# Shaping a Minibinder for a Bacteroidota Acyltransferase

The target is an acyltransferase from Bacteroidota, and the sequence used here may represent just one domain of the protein.

Target sequence: MSRFTSIINKLRIKKQDYSVRYYSALTYLFARIYGIKLGKNVMFFKFTTFFMQEGSRIEIGDNVQFRSGVVTNLFGLNHRCVISTHRPGAHIKIGKGSGMSGSTIGCATSIELGENVMVGANTVITDFDWHSMDPYDRNGGEILSRPVKIEDRVWIGANCLVLKGVTIGENTVVGAGSVVSSSLPANMICAGNPCKPIKPLKTTYGA

Starting binder, 80 residues: SYREVVRMFQNFDFDDDELDEFYFRLFKKIRKRSSNGDDLDDLFDFDGDSEANEEFIEQAAKDMAEILKEMKAKRKKRKS

Predicted starting complex, target first:
Amino acid sequence: MSRFTSIINKLRIKKQDYSVRYYSALTYLFARIYGIKLGKNVMFFKFTTFFMQEGSRIEIGDNVQFRSGVVTNLFGLNHRCVISTHRPGAHIKIGKGSGMSGSTIGCATSIELGENVMVGANTVITDFDWHSMDPYDRNGGEILSRPVKIEDRVWIGANCLVLKGVTIGENTVVGAGSVVSSSLPANMICAGNPCKPIKPLKTTYGA
Amino acid sequence: SYREVVRMFQNFDFDDDELDEFYFRLFKKIRKRSSNGDDLDDLFDFDGDSEANEEFIEQAAKDMAEILKEMKAKRKKRKS
């Protein structure tokens, strides 16, 4: 980063940098107390909410970013990022270079994001049903869970819902407002409710 | 293990303002112990290349527990 030439710009940049460093330092300390594995250069813009079930694991790779402030994501956030585990043995893994903006991960078994995954504002990723499908036993009985995997370089748009058992293939783009209830192939643009492949993703290298 | 302070924190059920207050109170306690409390590099390692001192982390966990008790007491006064 080059240094700025004006006093006002230098002061503005220093305050912004100090703010991000403040949130990140305190969250790093908190994660160490929680037993969350944080990689290097993980950045927090405002605070992320962590809820960790005893006996579960949360692993966050290098250079991951969490954006929880309204000003730091001008698309409009409804809430800070929320990352939670709900059963012993649950495992959340977020690969290096990935990012979330006011998004939620609720995990009972396994949710894995690969490298350089982008999760849009207010999107929810969950691997379980939260309640039983039995109307006479909503809080007891069987609550289904199946692993979710988001492969490398996937971009999930804003206000999406990714449901249990889904794998989203690498490089795929999920259009905003989609409900992903079935797995999606790699290298596609997908959208809708239910989310379906629409057309191949065009890339610089002709994929 | 830091199970007890983690349990206290998760059971507090913060709203957004309370969570920000909690972290600010924690920061102030850490800063007061430092001889150069205005320099975040001296308080923390933002690059992630160095390891935090275990004694520092243990003291921070004690600070968290103290802050949670104080904030819970503040809640009771507001309700009474």

The site on the target is a largely hydrophobic helical stretch from Tyr18 to Tyr34, flanked by strand residues Thr49 to Met52 and loop residues Phe47, Glu54 and Arg80. The starting binder meets it with four helices.

All structures here are modelled, and every verdict on binding is a prediction from a modelled interface, not a measurement. Each design is compared with the parent, meaning the best design up to that point.

## Design 1: Phe46Ala

The interaction between the target and the Phe46Ala variant is predicted to suffer. In the parent, Phe46 of binder helix 3 rests against the target's Ala25, whereas the short alanine makes no lasting contact. Binder Leu19, Phe56 and Ile57 also lose their packing on target Arg80, Leu29 and Ile33, respectively. The ring may therefore help seat the binder as a whole. The parent is kept.

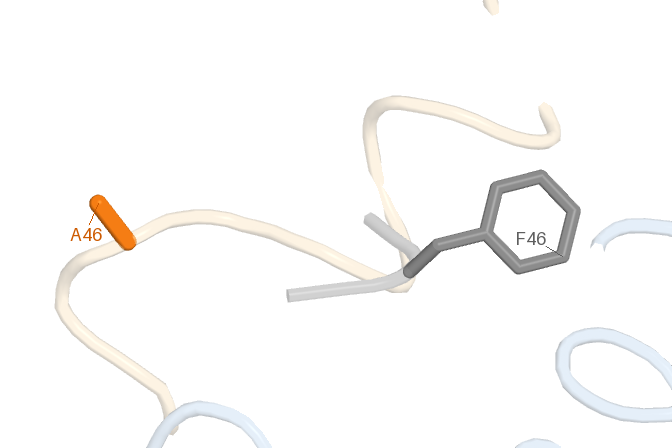
Phe46Ala with the old binder overlaid on the new pose and no target residue near enough to draw; close-ups show old side chains in gray, new ones in orange and target residues in blue. Each close-up shows one of several predicted models, with close polar atoms joined by dashes; the text follows the consensus of the predictions, so the two can differ.

## Design 2: Arg3Tyr/Phe9Leu/Leu19Phe/Asp49Trp

In the calculations, Arg3Tyr/Phe9Leu/Leu19Phe/Asp49Trp appears to compromise binding. In binder helix 1, Tyr3 replaces a salt bridge to target Glu54 with simple packing, and Leu9 keeps target Phe30 but loses Tyr34. Binder Phe19 shifts from the target's Arg80 to its Phe47, while binder Trp49 newly reaches target Tyr28 and Arg32. The added aromatic contacts may not repay the losses, although no single edit can be blamed. The parent stays.

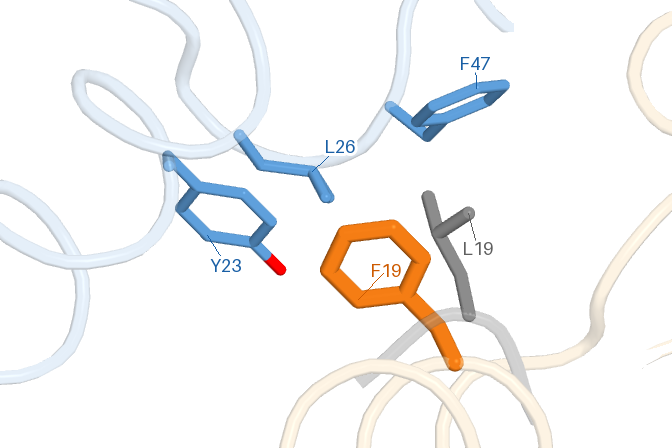
Leu19Phe beside target Tyr23, Leu26 and Phe47, with the old binder overlaid on the new pose.

## Design 3: Phe14Leu/Tyr23Met/Phe44Ala/Phe46Ser

Once Phe14Leu/Tyr23Met/Phe44Ala/Phe46Ser is made, the binder is expected to grip the target far more loosely than the parent does. No reliable bound arrangement emerges, so only the old contacts can be read. Binder Tyr23 in helix 2 covers target Leu26, Phe30 and Phe47, and binder Phe44 and Phe46 together cover target Ala25 and Leu26. Binder Phe14 lies in a loop without steady target contact. Removing so many rings plausibly strips away much of the nonpolar binding surface, and the edits are dropped.

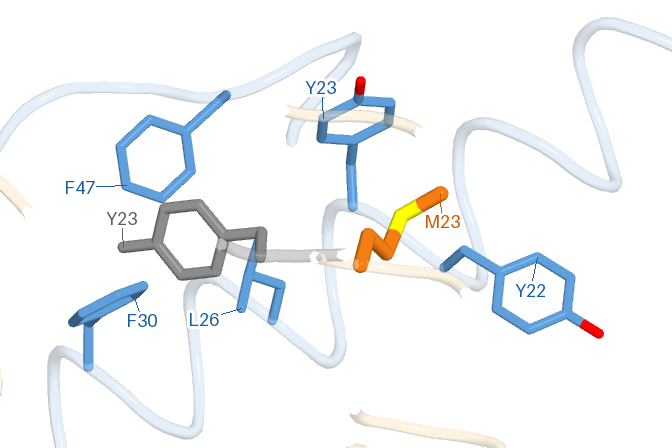
Tyr23Met with target Tyr22, Tyr23, Leu26, Phe30 and Phe47.

## Design 4: Asp16Leu/Phe44Leu/Phe46Leu/Glu54Val

The combination Asp16Leu/Phe44Leu/Phe46Leu/Glu54Val weakens predicted affinity for the target. Binder Asp16 in helix 2 and Glu54 in helix 4 give up their salt bridges to target Arg80 and Arg32. The new leucines in helix 3 still find partners: Leu44 lies on target Ser24, Ala25 and Tyr28, and Leu46 on target Leu29, with a backbone hydrogen bond to Arg32. Leaving the arginines without these partners is a possible cost, but it cannot be separated from the loss of the rings. The parent is retained.

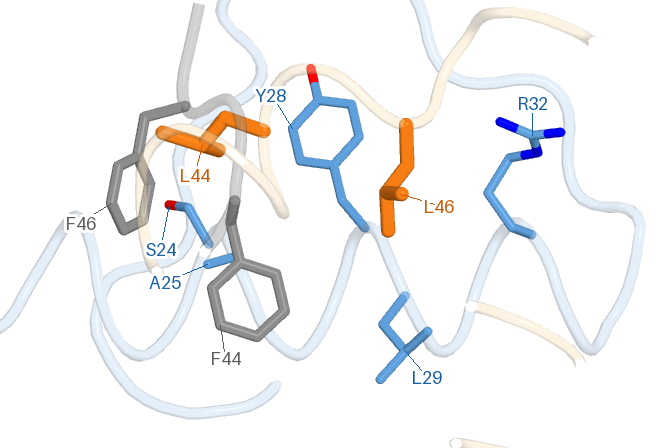
Phe44Leu and Phe46Leu with target Ser24, Ala25, Tyr28, Leu29 and Arg32, the old binder overlaid on the new pose.

## Design 5: Phe9Tyr/Ile30Asn/Phe46Met/Phe56Trp

The modelled interaction between the target and the Phe9Tyr/Ile30Asn/Phe46Met/Phe56Trp variant is essentially unaffected. Binder Tyr9 keeps the old contacts with target Phe30 and Tyr34. Binder Met46 leaves target Ala25 and only grazes Tyr28. Binder Asn30 and Trp56 both lose touch with target Leu29, which binder Leu26 now picks up. A neutral sum can conceal opposing effects, so it says little about any one edit. None is carried forward.

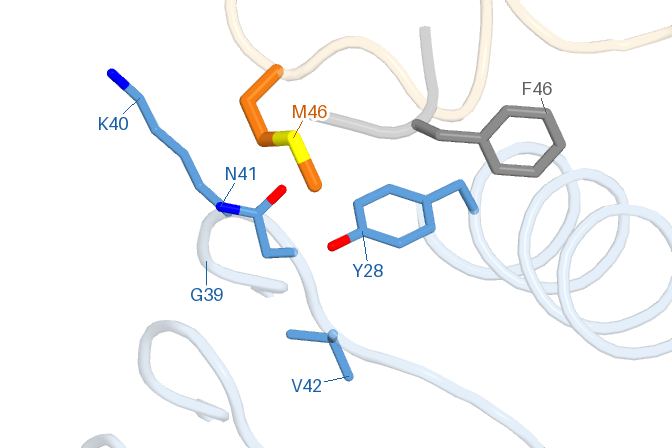
Phe46Met with target Tyr28, Gly39, Lys40, Asn41 and Val42, the old binder overlaid on the new pose.

## Design 6: Tyr23Phe

According to the modelling, Tyr23Phe appears to boost binding. The binder's ring lies on target Leu26, Phe30 and Phe47 both before and after the edit, and binder Phe44 gains a contact with target Leu29. Only a hydroxyl has been removed. Burying a polar group costs its hydrogen bonds to water, so a plain phenyl ring probably suits this oily patch better. This design becomes the parent.

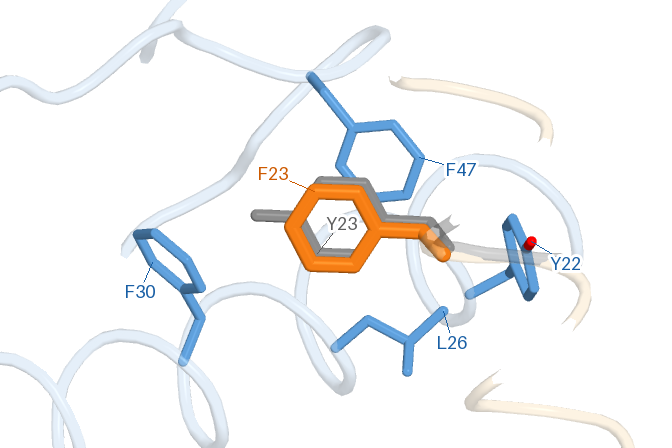
Tyr23Phe with target Tyr22, Leu26, Phe30 and Phe47.

## Design 7: Phe9Tyr

With Phe9Tyr in place, the binder is predicted to hold the target more tightly than the parent does. The helix 1 ring packs against target Phe30 and Tyr34 just as before, and no new hydrogen bond to the target appears, so the contacts do not explain the gain. Adding a hydroxyl helps here while removing one helps at position 23, which shows that each position must be judged in its own surroundings. Tyr9 joins Phe23 in the new parent.

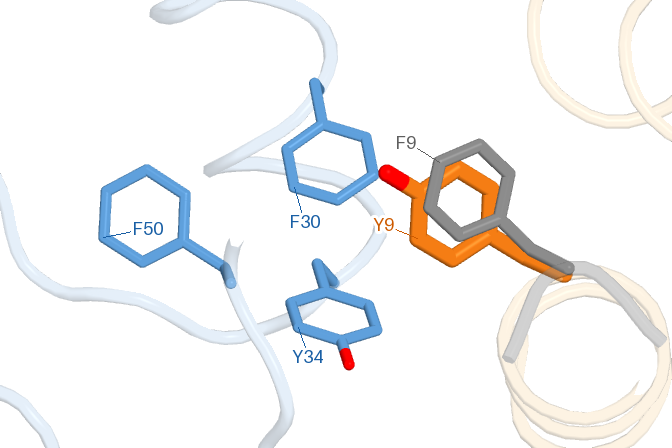
Phe9Tyr with target Phe30, Tyr34 and Phe50.

## Design 8: Asp38Ser/Phe46Pro/Ile57Asn/Met64Arg

The set Asp38Ser/Phe46Pro/Ile57Asn/Met64Arg greatly weakens predicted affinity, and the complex cannot be modelled with confidence. In the parent, binder loop residue Asp38 only brushes target Tyr18, while binder Phe46 now sits on target Tyr28 and Leu29. In helix 4, binder Ile57 covers target Arg32 and Ile33, and binder Met64 covers target Phe30 and Ile33. Proline tends to break helices, and asparagine and arginine bring polar groups to nonpolar surfaces. Any of these could contribute, and the parent stands.

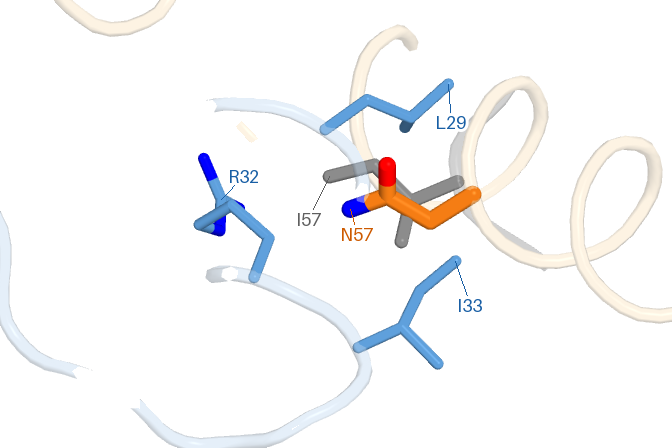
Ile57Asn with target Leu29, Arg32 and Ile33, the variant overlaid on the earlier design's pose.

## Design 9: Tyr2His/Met8Glu/Asp47Met/Ser50Ala

The interaction between the target and the Tyr2His/Met8Glu/Asp47Met/Ser50Ala variant is predicted to benefit. Binder His2 inherits the tyrosine's contact with target Ile33, and binder positions 8 and 50 have no steady target contact before or after. The clearest change is in helix 3, where Met47 packs on target Ala25 and Leu26, which the aspartate did not.

Nearby, binder Asp41 and Phe44 newly engage target Tyr18, Asp41 with a hydrogen bond, while some contacts with target Glu54 and Arg80 fade. A flexible nonpolar side chain on a nonpolar helix face is an attractive explanation, but Asp47Met is not tested alone. All four edits pass into the new parent.

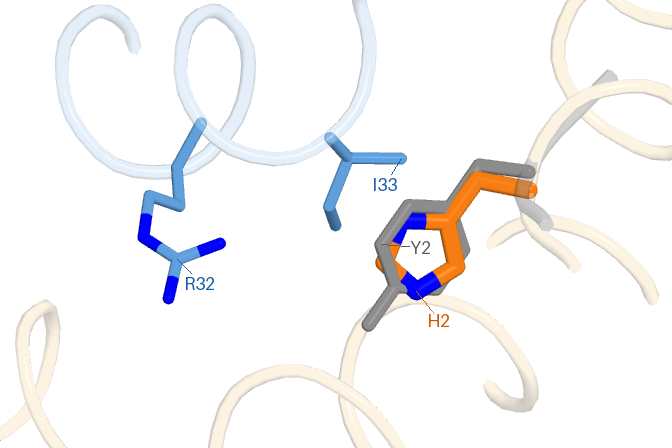
Tyr2His with target Arg32 and Ile33.

## Design 10: Arg7Gln

In the calculations, Arg7Gln appears to be neutral for binding. Neither side chain at this helix 1 position keeps a steady contact with the target, which may be why the charge is dispensable. Binder Val6 and Leu19 gain packing on target Ile33 and Arg80 without evident benefit. The parent is unchanged.

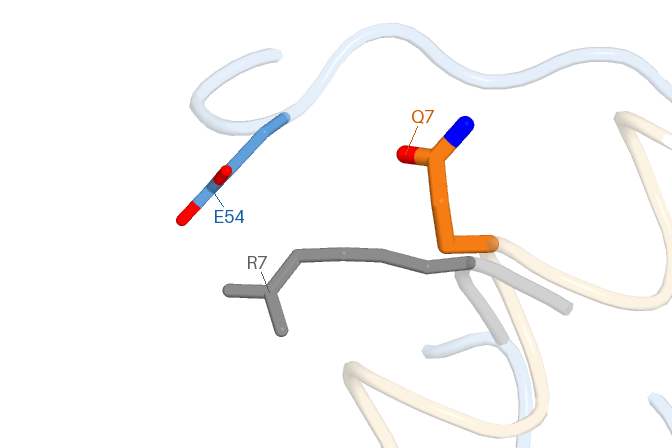
Arg7Gln with target Glu54.

## Design 11: Leu19Val

Once Leu19Val is made, the binder is expected to grip the target about as tightly as the parent does. Binder Leu19 in helix 2 only skims target Thr49 and Arg80, whereas the valine settles against target Phe47. Target Ile33 meanwhile gains binder Val6 and loses binder Ala61. The position seems to tolerate a smaller nonpolar side chain, but the edit is not adopted.

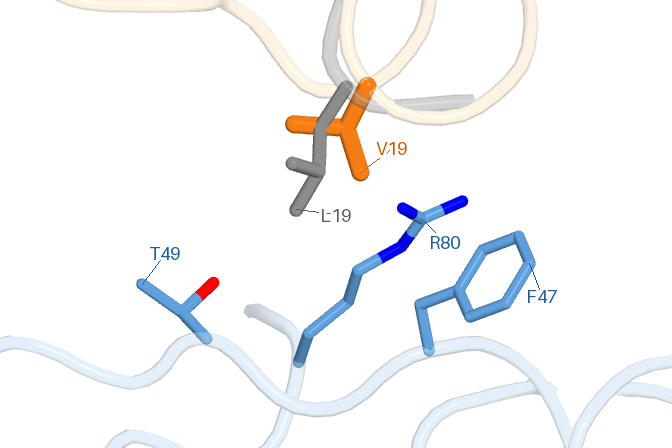
Leu19Val with target Phe47, Thr49 and Arg80.

## Design 12: Arg3Gln

Arg3Gln leaves predicted affinity about as it is. The binder's salt bridge from Arg3 to target Glu54 dwindles to a faint contact, and binder Tyr9 loses its packing on target Tyr34. However, binder Arg7, one helical turn away, now pairs with that glutamate. The neighboring arginine may be covering for the missing one. The parent is kept.

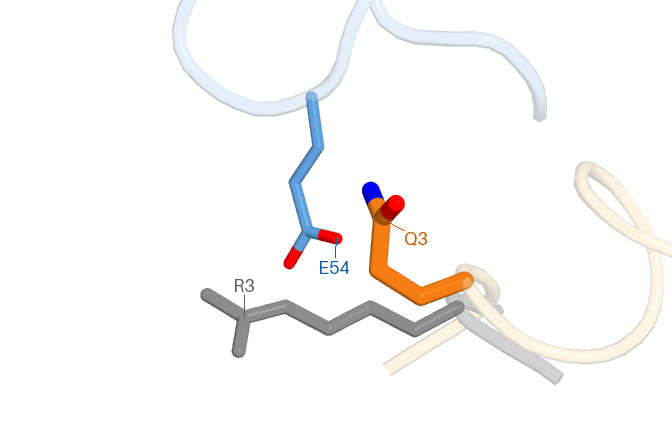
Arg3Gln with target Glu54.

## Design 13: Tyr9Asn

The modelled interaction between the target and the Tyr9Asn variant suffers. The small polar side chain loses the tyrosine's contacts with target Phe30 and Tyr34, and the rest of helix 1 rearranges. Binder Gln10 loses its hydrogen bond to target Tyr34, and binder His2 leaves target Ile33. Binder Arg3 abandons target Glu54 and approaches the like-charged target Arg32. New contacts from binder Val6 and Arg7 to target Ile33 do not compensate. The ring at position 9 probably helps position this helix, and Tyr9 stays.

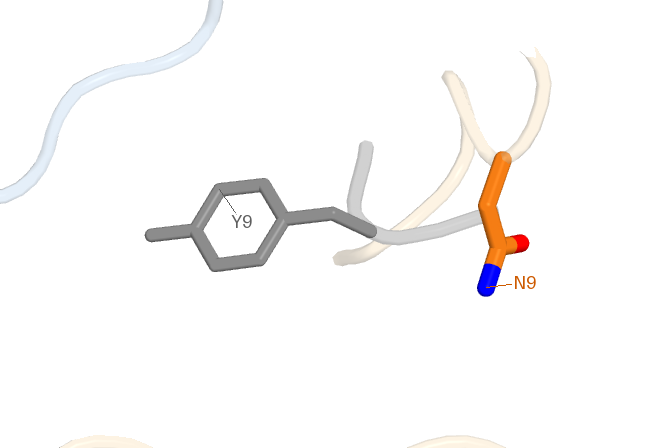
Tyr9Asn with the old binder overlaid on the new pose and no target residue near enough to draw.

## Design 14: Tyr9His/Phe23Tyr/Leu26Ile/Asp41Gly

According to the modelling, Tyr9His/Phe23Tyr/Leu26Ile/Asp41Gly appears to compromise binding severely. Binder His9 trades ring packing for a hydrogen bond to target Tyr34. Binder Tyr23 keeps its contacts but restores the hydroxyl whose removal helped in Design 6, and binder Ile26 makes only marginal contact with target Leu26 and Leu29, where leucine packed.

Binder Gly41 forfeits the aspartate's hydrogen bonds and salt bridge with target Tyr18 and Arg21, and binder Phe44 and Asp45 lose their respective holds on those residues. The damage spans three helices and cannot be assigned to one edit. The parent remains.

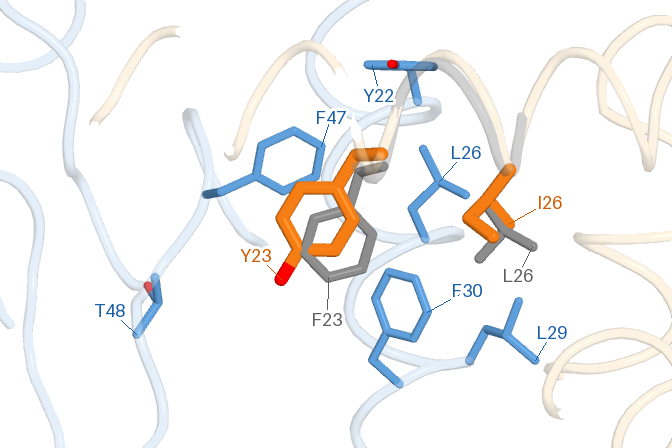
Phe23Tyr and Leu26Ile with target Tyr22, Leu26, Leu29, Phe30, Phe47 and Thr48.

## Design 15: Phe23Gln

With Phe23Gln in place, the binder is predicted to hold the target far more loosely than the parent does. The glutamine still touches target Leu26 and Phe47 but no longer reaches Phe30. Binder Tyr9 also loses target Phe30, and binder Asp20 loses its salt bridge to target Arg80. A few new contacts elsewhere do not make up the difference. Phenylalanine thus outperforms both tyrosine and glutamine here, consistent with a patch that rewards a broad ring and penalizes polar atoms. Phe23 is retained.

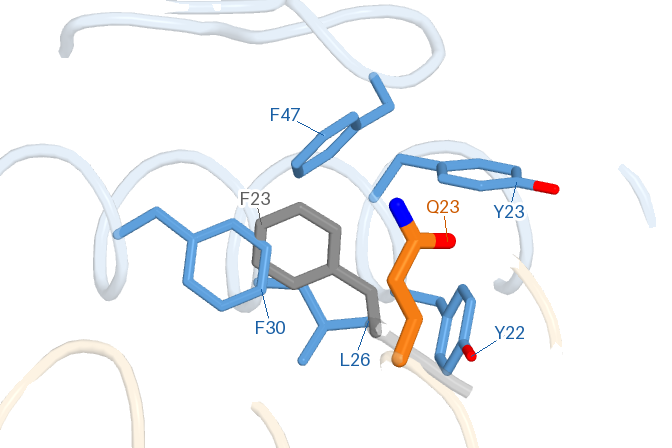
Phe23Gln with target Tyr22, Tyr23, Leu26, Phe30 and Phe47.

## Design 16: Ala60Gln

Ala60Gln makes little difference to predicted affinity. Binder Ala60 in helix 4 packs on target Leu29, whereas the longer glutamine merely brushes target Ile33. Binder Val6, Arg7 and Leu19 gain contacts with target Ile33, Glu54 and Arg80, respectively. The alanine's small contact appears to be expendable or offset, and the parent is kept.

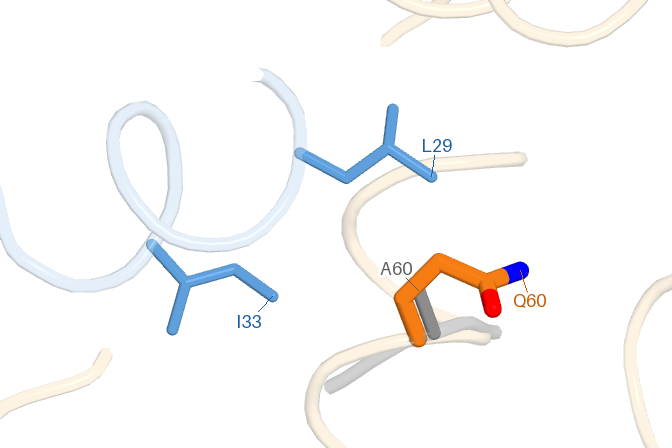
Ala60Gln with target Leu29 and Ile33.

## The resulting binder

The best design overall is Design 9, which carries Tyr2His/Met8Glu/Phe9Tyr/Tyr23Phe/Asp47Met/Ser50Ala relative to the start. It is predicted to bind far better than the starting binder, and its interface is modelled with confidence.

Final sequence: SHREVVREYQNFDFDDDELDEFFFRLFKKIRKRSSNGDDLDDLFDFMGDAEANEEFIEQAAKDMAEILKEMKAKRKKRKS

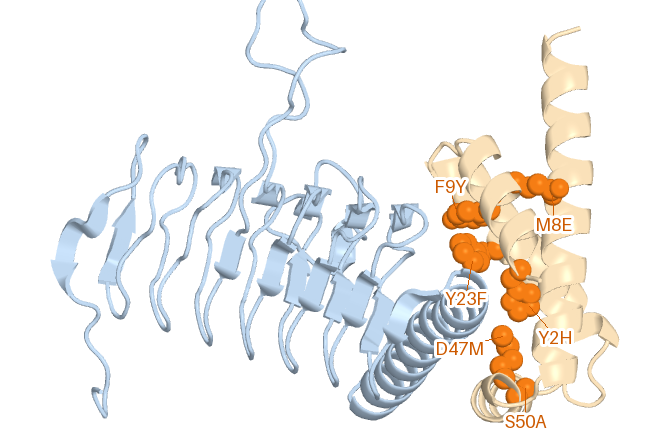
The whole final complex, with the target in pale blue, the binder in pale orange and the side chains that differ from the start as orange spheres.

## What this target wants from a binder

The predictions favor aromatic rings around target Phe30, and single edits support this most firmly. Binder position 23 does best as phenylalanine, lying across target Leu26, Phe30 and Phe47. Binder position 9 does best as tyrosine, against target Phe30 and Tyr34.

The favored design covers the rest of the target helix with nonpolar side chains: binder Leu26 and Phe27 from helix 2, Leu40, Phe44 and Met47 from helix 3, and Phe56, Ile57 and Met64 from helix 4. Binder Phe46 also seems worth keeping, since alanine there lowers predicted binding in the starting design, although the ring has no steady target contact in the final model.

Around this core, the favored design matches the target's polar groups. Binder Asp41 and Asp45 pair with target Arg21, binder Glu54 with target Arg32, and binder Asp16 and Asp20 with target Arg80, while binder Gln10 hydrogen-bonds to target Tyr34 and the Met52 backbone. None of these binder residues is edited alone, so their individual worth is uncertain. Binder positions 3, 7, 19 and 60 each tolerate the single edit tried.

The predictions argue against replacing the ring at position 9 or 23 with a polar amide, and against removing several rings or salt bridges at once. They also caution against combining proline in helix 3 with polar groups on the packing face of helix 4.